# Shaping a nanobody against an Azospirillum SEC-C domain protein

The target, a SEC-C metal-binding domain-containing protein from Azospirillum: MDFPPLALNSSTPKAVTNIIEEFCRSIAPAPPVFVPVVPEPTAVVSECFPNVAAKVERDGGEIAYGWSIWEWPEVFIEAEHHAVWRSPTGDLIDVTPRPEREKKVLFVPDPETVYDWESNRRIDNRRLAIADDPYLREFLENAAEMAAFMERKSVGLTVSFNPAELFPLASRQQVLLNYLAERYGKKGRGQNQRRVGRNDPCPCGSGKKFKKCHGND

The starting nanobody: QVQLVESGGGLAQAGGSLRLSCAASGRTETIGMSAWFRQPPGKEREFVAAGNPGSGIRYYADSVKGRFTISRDNAKNTVYLQMNSLKPEDTAVYYCAADTDEYVFNEDLYDYWGQGTQVTVSS

The two are predicted to dock like this:
């Protein structure tokens, strides 16, 4: 069970830069490697652990645990707890479909950080700010707060909560995401960038969709 | 675009069960979050349950925890709400909602809504 990346603008890095390598080293001692993505026909997006387990059951090999690396270039990088298939001959293959149908993932092997199949508890992403921006820092802090909230409220795959406690955090997350998209998005939208859309939270911090707040005209 | 149609509402006795269905049509591959909301008589609409199409994780308001179960049939593009141990307080119009973004919990952030189905629980 994966937490999705924080931002829809995040993508697989095209290369291992110095900052990406240092970030990966802070997570696990193994160097990052590019792993080809060959989705299984029955594989489900965001379900990498069950997908790989099913592959092992059918074709042998083993589960290779680690982290998939996401980047919003020049803004932040993020590591998501992940698993790929190690074939009986030792090849690594990611059998889980990628949101943008990317043909490879940047993967940091980490055999010491395994998925807990009995509890199904998820491990929060690791994150590193690149831009020096107090709202980016708040966005990453808010992401950690939401993950901690969901963790405290989780039993297996069930999360239960008082909506009044969650909705301010979730609304603030959307406002901060839209701020980042506006500030760091490329003119005319960069690759994988989102501009403020009608359905995005309004940048004023109200928590309403843009079309229902300042975009209502 | 996405169209949502609820069914399965009706009258139940306290302690009884009902199962609501929400059939989705149109651009259903774009759905990132599906949810149930309800509006009790004379009150504002409130969150009940939600889930992502690509995840096994399910979200519930504390008021329905352990009694209600949200599920989906991806082949039929249908989301269900199984309501057990019904209480008179569960009387409401139940709405199915969907949005293209994931992790959407505030009512104002959902773009697609069904027309609602009445559930009445008598004591």
């Amino acid at each position: 069970m994966d937490f999705p990346p924080l931002a829809l603008n995040s993508s697989t890095p095209k290369a291992v830069t110095n900052i990406i390598e240092e970030f990966c080293r802070s997570i696990a001692p193994a160097p990052p490697v590019f792993v080809p993505v060959v989705p299984e026909p029955t594989a489900v997006v965001s379900e990498c652990f069950p997908n790989v387990a099913a592959k092992v059951e059918r074709d042998g090999g083993e589960i290779a645990y680690g982290w998939s690396i996401w980047e919003w270039p020049e803004v932040f990088i993020e590591a998501e707890h992940h698993a790929v298939w190690r074939s009986p001959t030792g090849d690594l293959i990611d059998v889980t479909p990628r949101p943008e149908r990317e043909k490879k993932v940047l993967f940091v092997p980490d055999p010491e950080t395994v998925y807990d199949w009995e509890s199904n508890r998820r491990i929060d992403n690791r994150r590193l700010a690149i831009a020096d921006d107090p709202y980016l820092r708040e966005f990453l802090e808010n992401a950690a707060e939401m993950a901690a909230f969901m963790e405290r409220k989780s039993v297996g795959l069930t999360v239960s909560f008082n909506p009044a406690e969650l909705f301010p955090l979730a609304s603030r997350q959307q406002v901060l995401l839209n701020y980042l998209a506006e500030r760091y998005g490329k003119k005319g939208r960069g690759q994988n960038q989102r501009r403020v859309g009608r359905n995005d939270p309004c940048p004023c911090g109200s928590g309403k969709k843009f079309k229902k707040c300042h975009g209502n005209d | 675009q996405v169209q949502l149609v609820e069914s399965g509402g009706g009258l139940a006795q306290a302690g009884g069960s009902l199962r609501l269905s929400c059939a989705a049509s149109g651009r259903t591959e774009t759905i990132g979050m599906s949810a149930w909301f309800r509006q009790p008589p004379g009150k504002e609409r409130e969150f009940v349950a939600a889930g992502n199409p690509g995840s096994g994780i399910r979200y519930y308001a504390d008021s329905v925890k352990g009694r209600f179960t949200i599920s989906r049939d991806n082949a039929k593009n249908t989301v269900y709400l199984q309501m057990n141990s019904l209480k008179p307080e569960d009387t409401a119009v139940y709405y199915c909602a969907a949005d293209t973004d994931e992790y959407v919990f505030n009512e104002d952030l959902y773009d697609y809504w069904g027309q609602g189905t009445q559930v009445t629980v008598s004591s």

The site centers on target strand T158–F161, with helical M150, L166 and F167 nearby and loop residue E47 to one side. The binder's CDR2 and adjoining framework pair with the strand, while CDR3 meets the helices. All structures and binding effects here are inferred by computation, not observed.

Numbering is sequential along each chain, not by an antibody scheme. Mutations always belong to the binder, and the parent is the best design so far.

## Design 1

Is the G54P, G56L, D99E and F105H variant predicted to bind worse than the starting parent? Yes, far worse.

No reliable pose emerges. In the parent, binder F105 lies against target M150, F161, L166 and F167, a greasy patch likely to suit polar histidine poorly. Replacing the CDR2 glycines could also strain that loop, so the blame cannot be assigned.

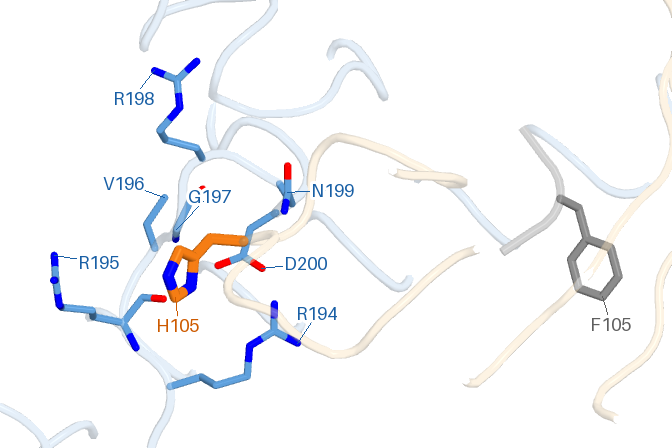
F105H, with the variant laid onto the parent's pose near target R194–D200, shows the old side chain in gray, the new in orange and target residues in blue. These views use one predicted model apiece and draw its polar contacts as dashes; the discussion ignores those that don't recur across predictions.

## Design 2

Does predicted binding rise after G54D and N106D? No, it falls.

Binder N106 rests on target F167 and hydrogen-bonds to S171, whereas aspartate loses the bond and only grazes the ring. Binder D54 sits near target E47. Either new negative charge may be unwelcome, one beside a hydrophobic surface and the other beside an acid.

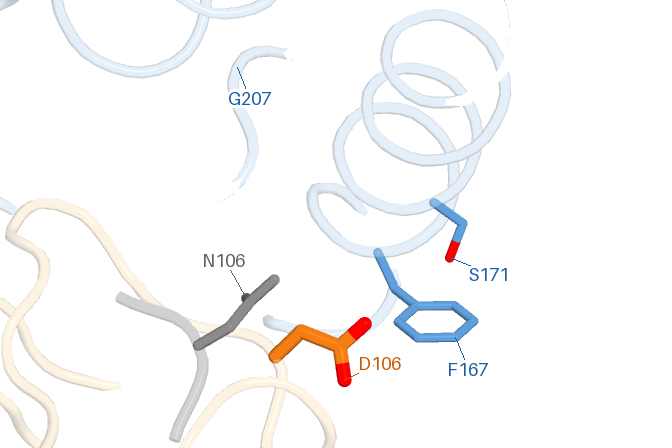
N106D is shown with target F167 and S171.

## Design 3

Can you tell whether N106K and L109V improve the predicted affinity? They leave it about steady.

In CDR3, lysine keeps the bond to target S171 and extends its packing from F167 to A170, plausibly through its long hydrocarbon stem. Binder V109 trades packing on target K209 for a backbone hydrogen bond. The parent stays.

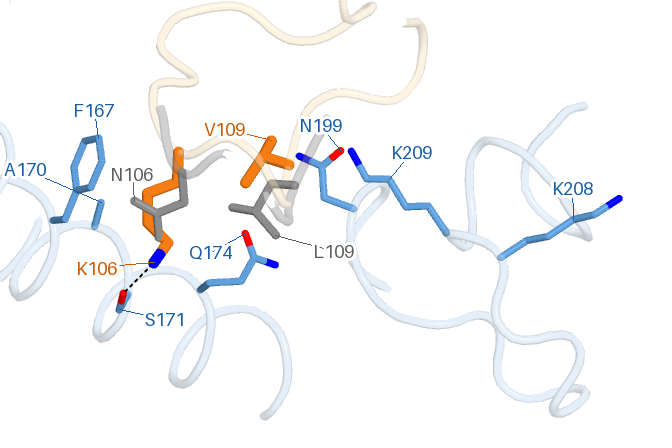
N106K and L109V appear with target F167, A170, S171 and K209.

## Design 4

Is the I57R, Y103M, N106F and D108E variant a weaker predicted binder than the parent? No, they are comparable.

Binder F106 covers target L166, F167 and A170, and binder R57 hydrogen-bonds to target S154 instead of touching M1. Binder M103 and E108 also gain contacts, but the pose moves and binder D62 loses its bond to target S160. Gains and losses may cancel, and the parent stays.

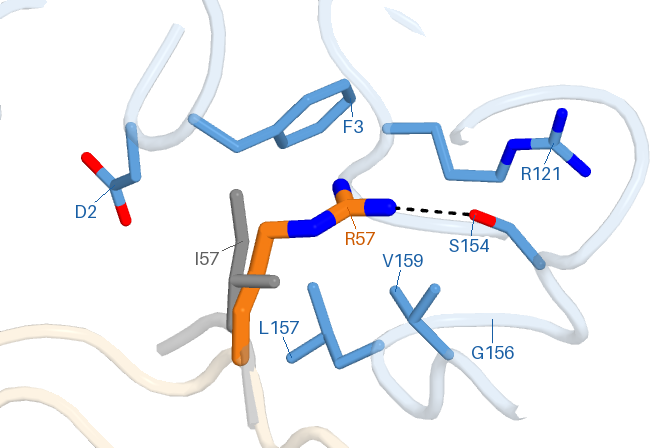
I57R is shown with target S154, G156, L157 and V159.

## Design 5

Does computed binding rise after G56R, T100P and N106F? Yes, it rises, and this becomes the parent.

Binder R56 keeps glycine's backbone bond to target E47 and adds a salt bridge to it, a hydrogen bond to N120 and packing on L157. Binder F106 gives up the S171 bond to spread across target P163, L166, F167 and A170, while binder P100 makes no lasting contact. Charge pairing and hydrophobic burial both plausibly help, though N106F brings no net gain in design 4.

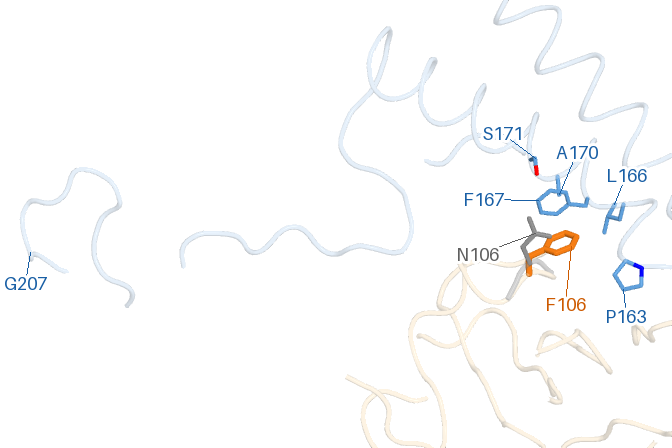
N106F appears with target P163, L166, F167 and A170.

## Design 6

Would you expect R58V, Y59I and P100E to improve affinity? The predicted affinity drops sharply.

The model finds no dependable pose. In the parent, binder R58 pairs its backbone with target L157 and V159, and binder Y59 lies on target V159 and F161. Branched residues usually suit strands, so losing the ring may matter more than backbone preference, but nothing here isolates it.

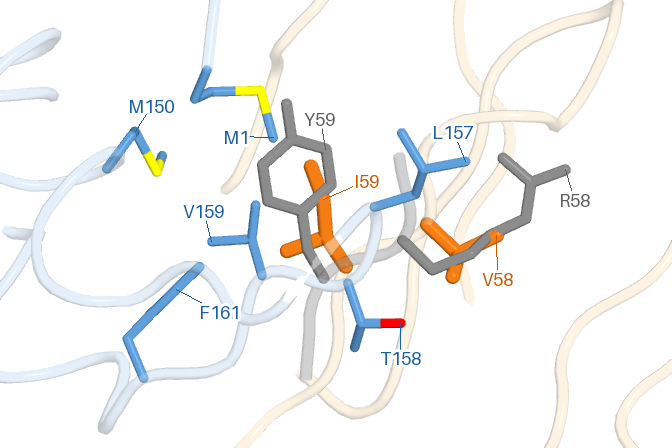
Y59I and R58V are shown with target L157, V159 and F161.

## Design 7

Is the Y59I, P100G, D101F and F106I variant modelled as worse at binding than the parent? Yes, much worse.

Binder I59 still touches target V159 and F161, but binder I106 retains only A170 from the helical patch. The pose shifts and framework F47 leaves target F161. Binder F101 gains packing on target R189, which apparently cannot compensate. Isoleucine may cover these surfaces less well than a flat ring.

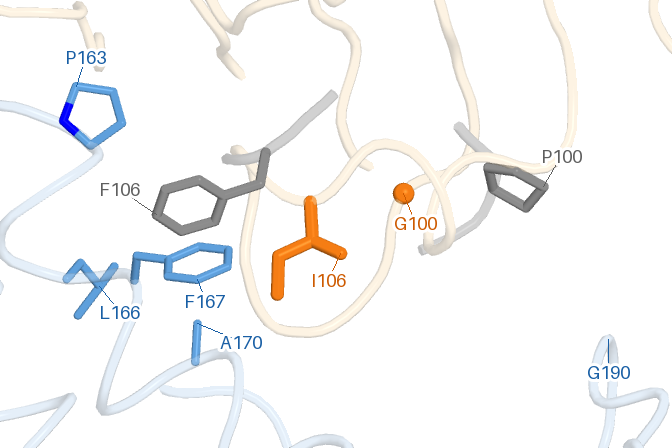
F106I and P100G appear with target P163, L166, F167 and A170.

## Design 8

Does predicted binding climb after G54A and Y59T? No, it falls steeply.

Binder A54, like glycine, only skims the target loop around E47, and binder T59 still meets target V159 and F161. Yet the pose moves, and binder I57 leaves target L157. The contacts explain little, though threonine buries less surface than tyrosine and the loop may need glycine's flexibility.

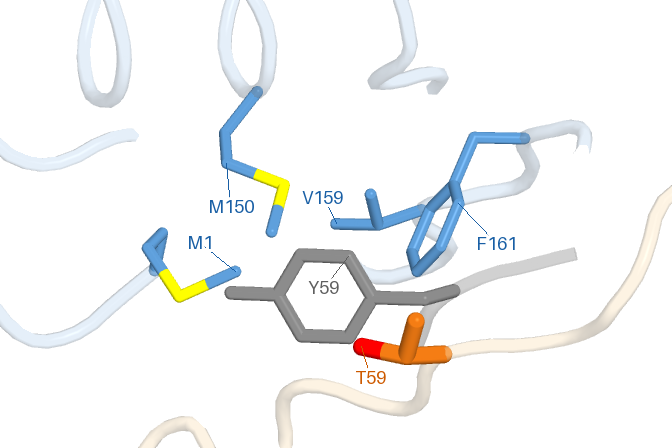
Y59T is shown with target M150, V159 and F161.

## Design 9

Can you say whether Y59F and D101R improve the computed affinity? Yes, affinity improves, and both are carried forward.

Binder F59 preserves the packing on target V159 and F161, which suggests that the ring matters more than the hydroxyl. Neither residue at binder position 101 holds a steady contact here. Binder S55 gains a hydrogen bond to target E47, but the mutated residues' own contacts do not explain the improvement.

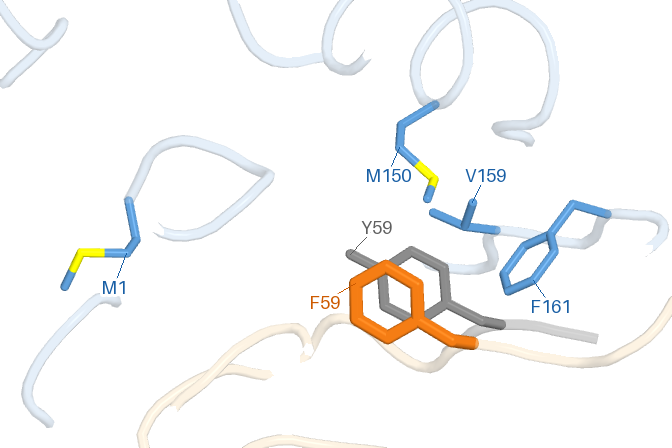
Y59F appears with target M150, V159 and F161.

## Design 10

Is the G32R, I57R, R58K and F59Y variant predicted to bind worse than the parent? No, it binds better in the model and becomes the parent.

In a shifted pose, binder R57 hydrogen-bonds to the backbone of target N120 and G156 and lies along R122, L157 and V159, despite sharing R122's charge. The restored binder Y59 bonds to target R122 and reaches M150. Binder K58 keeps the strand pairing, and R32 in CDR1 makes no lasting contact. The richer CDR2 network is a likely cause, although I57R gives no net gain in design 4's setting.

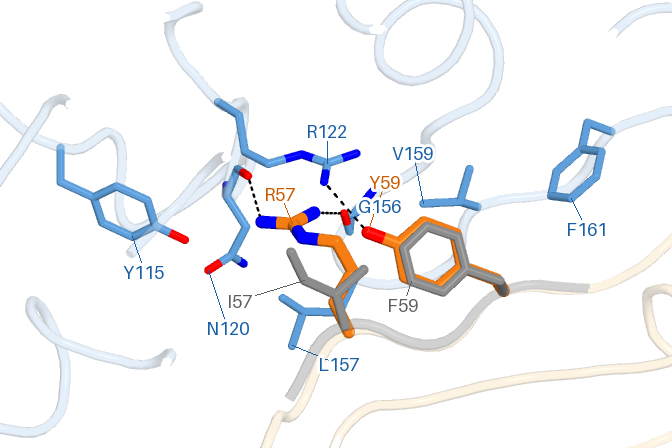
I57R and F59Y are shown with target N120, R122, G156 and V159.

## Design 11

Does modelled binding rise after G54I, E102T and F106Y? No, it falls a long way.

Binder I54 gains packing on target V44 and V45, but neighboring S55 and R56 lose their bonds to target E47, perhaps because the bulk displaces the loop. Binder Y106 keeps target F167 while exchanging L166 and A170 for Q174, and binder T102 loosens from target P4.

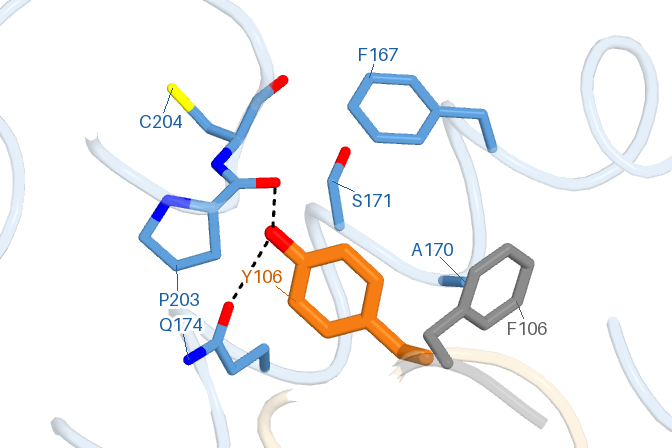
F106Y, with the old binder laid onto the new pose, appears with target F167, A170 and Q174.

## Design 12

Would you say R57M, Y103R, F106R and Y110F improve the predicted affinity? No, affinity drops heavily.

Binder M57 touches target M1 and L157 but cannot supply arginine's hydrogen bonds. The binder's salt bridge to target E47 and its Y59 bond to R122 also disappear. Binder R106 bonds to target S171 but abandons L166 and A170. Both the polar network and the hydrophobic cover seem to suffer.

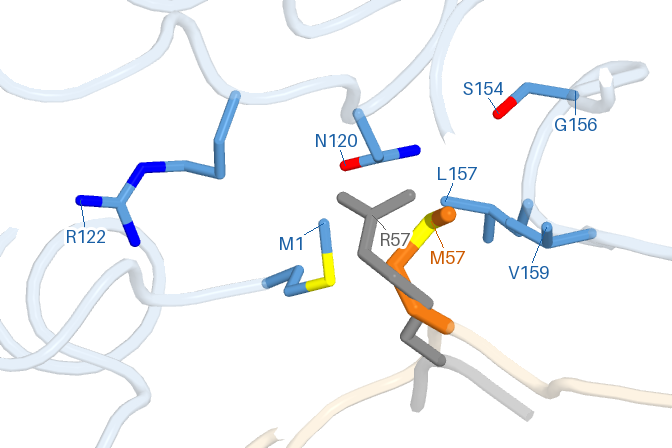
R57M is shown with target M1, N120, G156 and L157.

## Design 13

Is the S55N and R56I variant a poorer predicted binder than the parent? Yes, it is worse.

Binder N55 loses serine's hydrogen bond to target E47. Binder I56 still rests against target L157 and touches E47, but the salt bridge and backbone bond are gone. With both mutations at the same spot, the inference is that this acid prefers polar partners to mere packing.

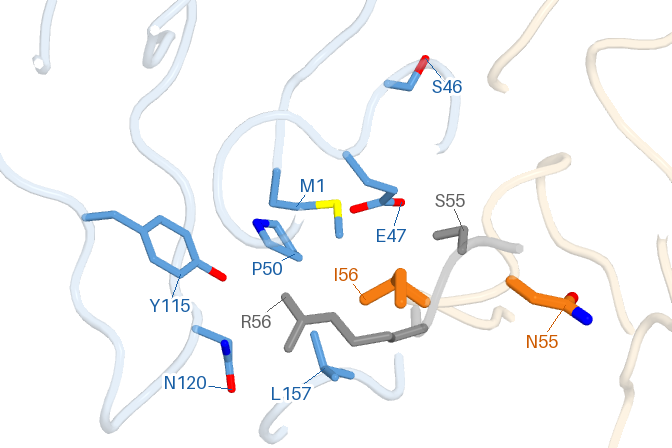
R56I and S55N appear with target E47 and L157.

## Design 14

Does predicted binding strengthen after S55P, R57G, E102V and Y110F? No, it weakens greatly.

Proline has no hydroxyl to offer target E47, and glycine removes the side chain that reaches target N120 and G156. Binder V102 only brushes target P4, while binder F110, like tyrosine, holds no contact. The pose shifts, probably because CDR2 has lost much of its grip.

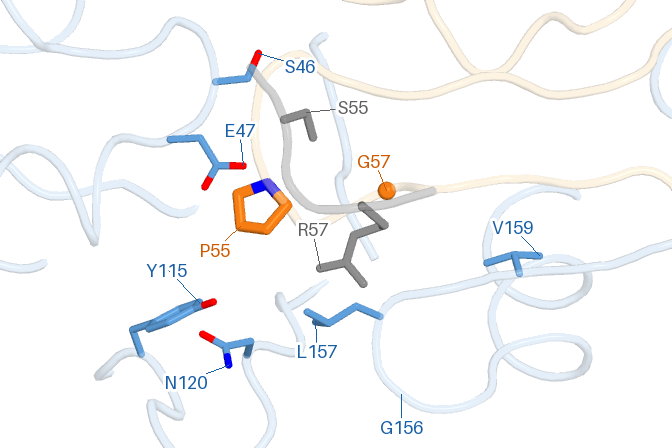
R57G and S55P are shown with target E47, N120, G156 and L157.

## Design 15

Can you judge whether K58R, F106S, L109I and Y110W improve affinity? The computed affinity drops a great deal.

Binder R58 keeps the strand pairing, I109 still meets target Q174, and W110 finds no steady partner. The clearest loss is at binder position 106, where small, polar serine leaves target L166, F167 and A170. That probably matters most, though the pose also moves.

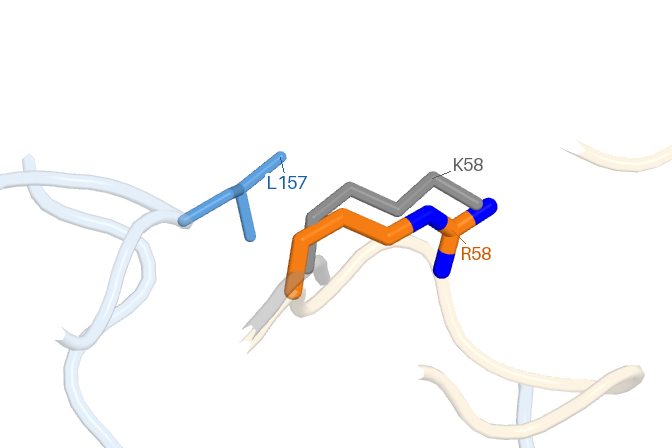
K58R appears with target L157.

## Design 16

Is the Y103G, D108E and L109E variant predicted to be worse at binding than the parent? No, they are comparable.

Binder G103 gives up packing on target F3 and P4, E109 withdraws from target Q174, and E108 has no lasting contact. Binder F106 meanwhile regains target P163. The lost CDR3 contacts therefore look peripheral. The parent stays.

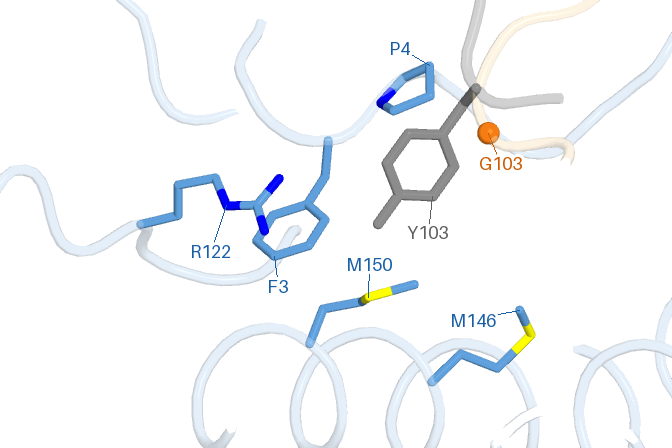
Y103G is shown with target F3 and P4.

## Design 17

Does computed binding rise after R56G, K58R, Y103G and L109Q? No, it falls sharply.

Binder G56 loses the salt bridge and backbone bond to target E47, and in the shifted pose binder R57 lets go of target N120, R122 and G156. Strand pairing survives at binder R58. Because design 16 tolerates Y103G and a polar residue at 109, suspicion falls on CDR2, especially R56G.

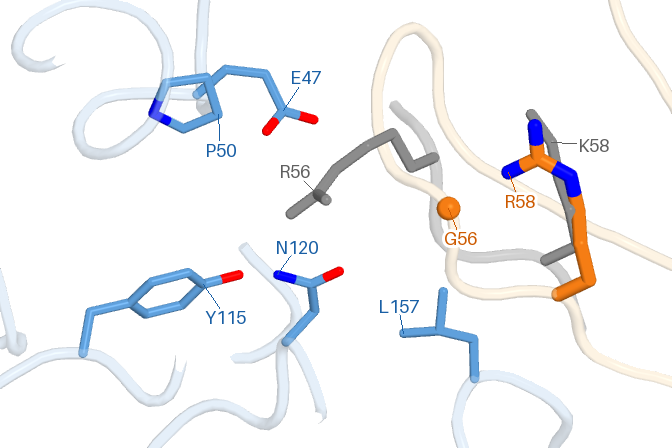
K58R and R56G appear with target E47, N120 and L157.

## What the target wants

The best overall is design 10, predicted to bind far better than the start, with a confidently modelled interface: QVQLVESGGGLAQAGGSLRLSCAASGRTETIRMSAWFRQPPGKEREFVAAGNPGSRRKYYADSVKGRFTISRDNAKNTVYLQMNSLKPEDTAVYYCAADPREYVFFEDLYDYWGQGTQVTVSS

It carries G32R, G56R, I57R, R58K, T100P, D101R and N106F, with position 59 back at tyrosine. In its final model, binder R101 also reaches target L8 and N192.

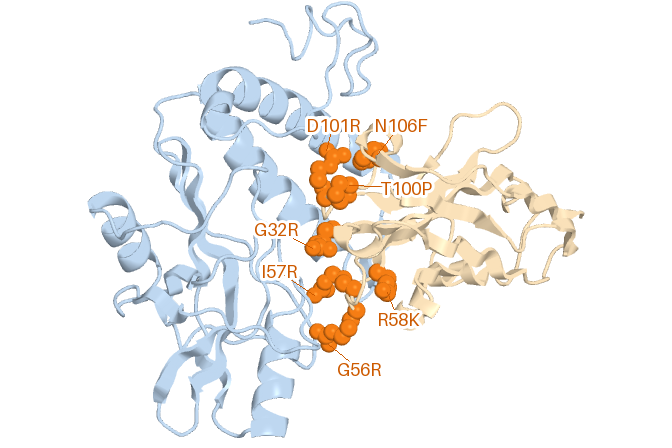
The final complex shows the target in pale blue, the binder in pale orange and side chains that differ from the start as orange spheres.

The predictions favor a binder that pairs its backbone with target L157–F161 through positions 58, 60 and 62. Beside that strand, they favor an aromatic ring at binder 59 over target V159 and F161, and phenylalanines at binder 105 and 106 over target M150, F161, L166, F167 and A170.

On the polar side, they favor binder S55 and R56 facing target E47, and binder R57 reaching the backbone of target N120 and G156. Binder positions 103, 108 and 109 appear more forgiving.

The changes to avoid are replacing binder G54, removing the ring at 59, putting a small or acidic residue at 106, and stripping the hydrogen-bonding side chains from 55–57. Since every design changes several residues at once, these preferences remain inferences from the predicted pattern.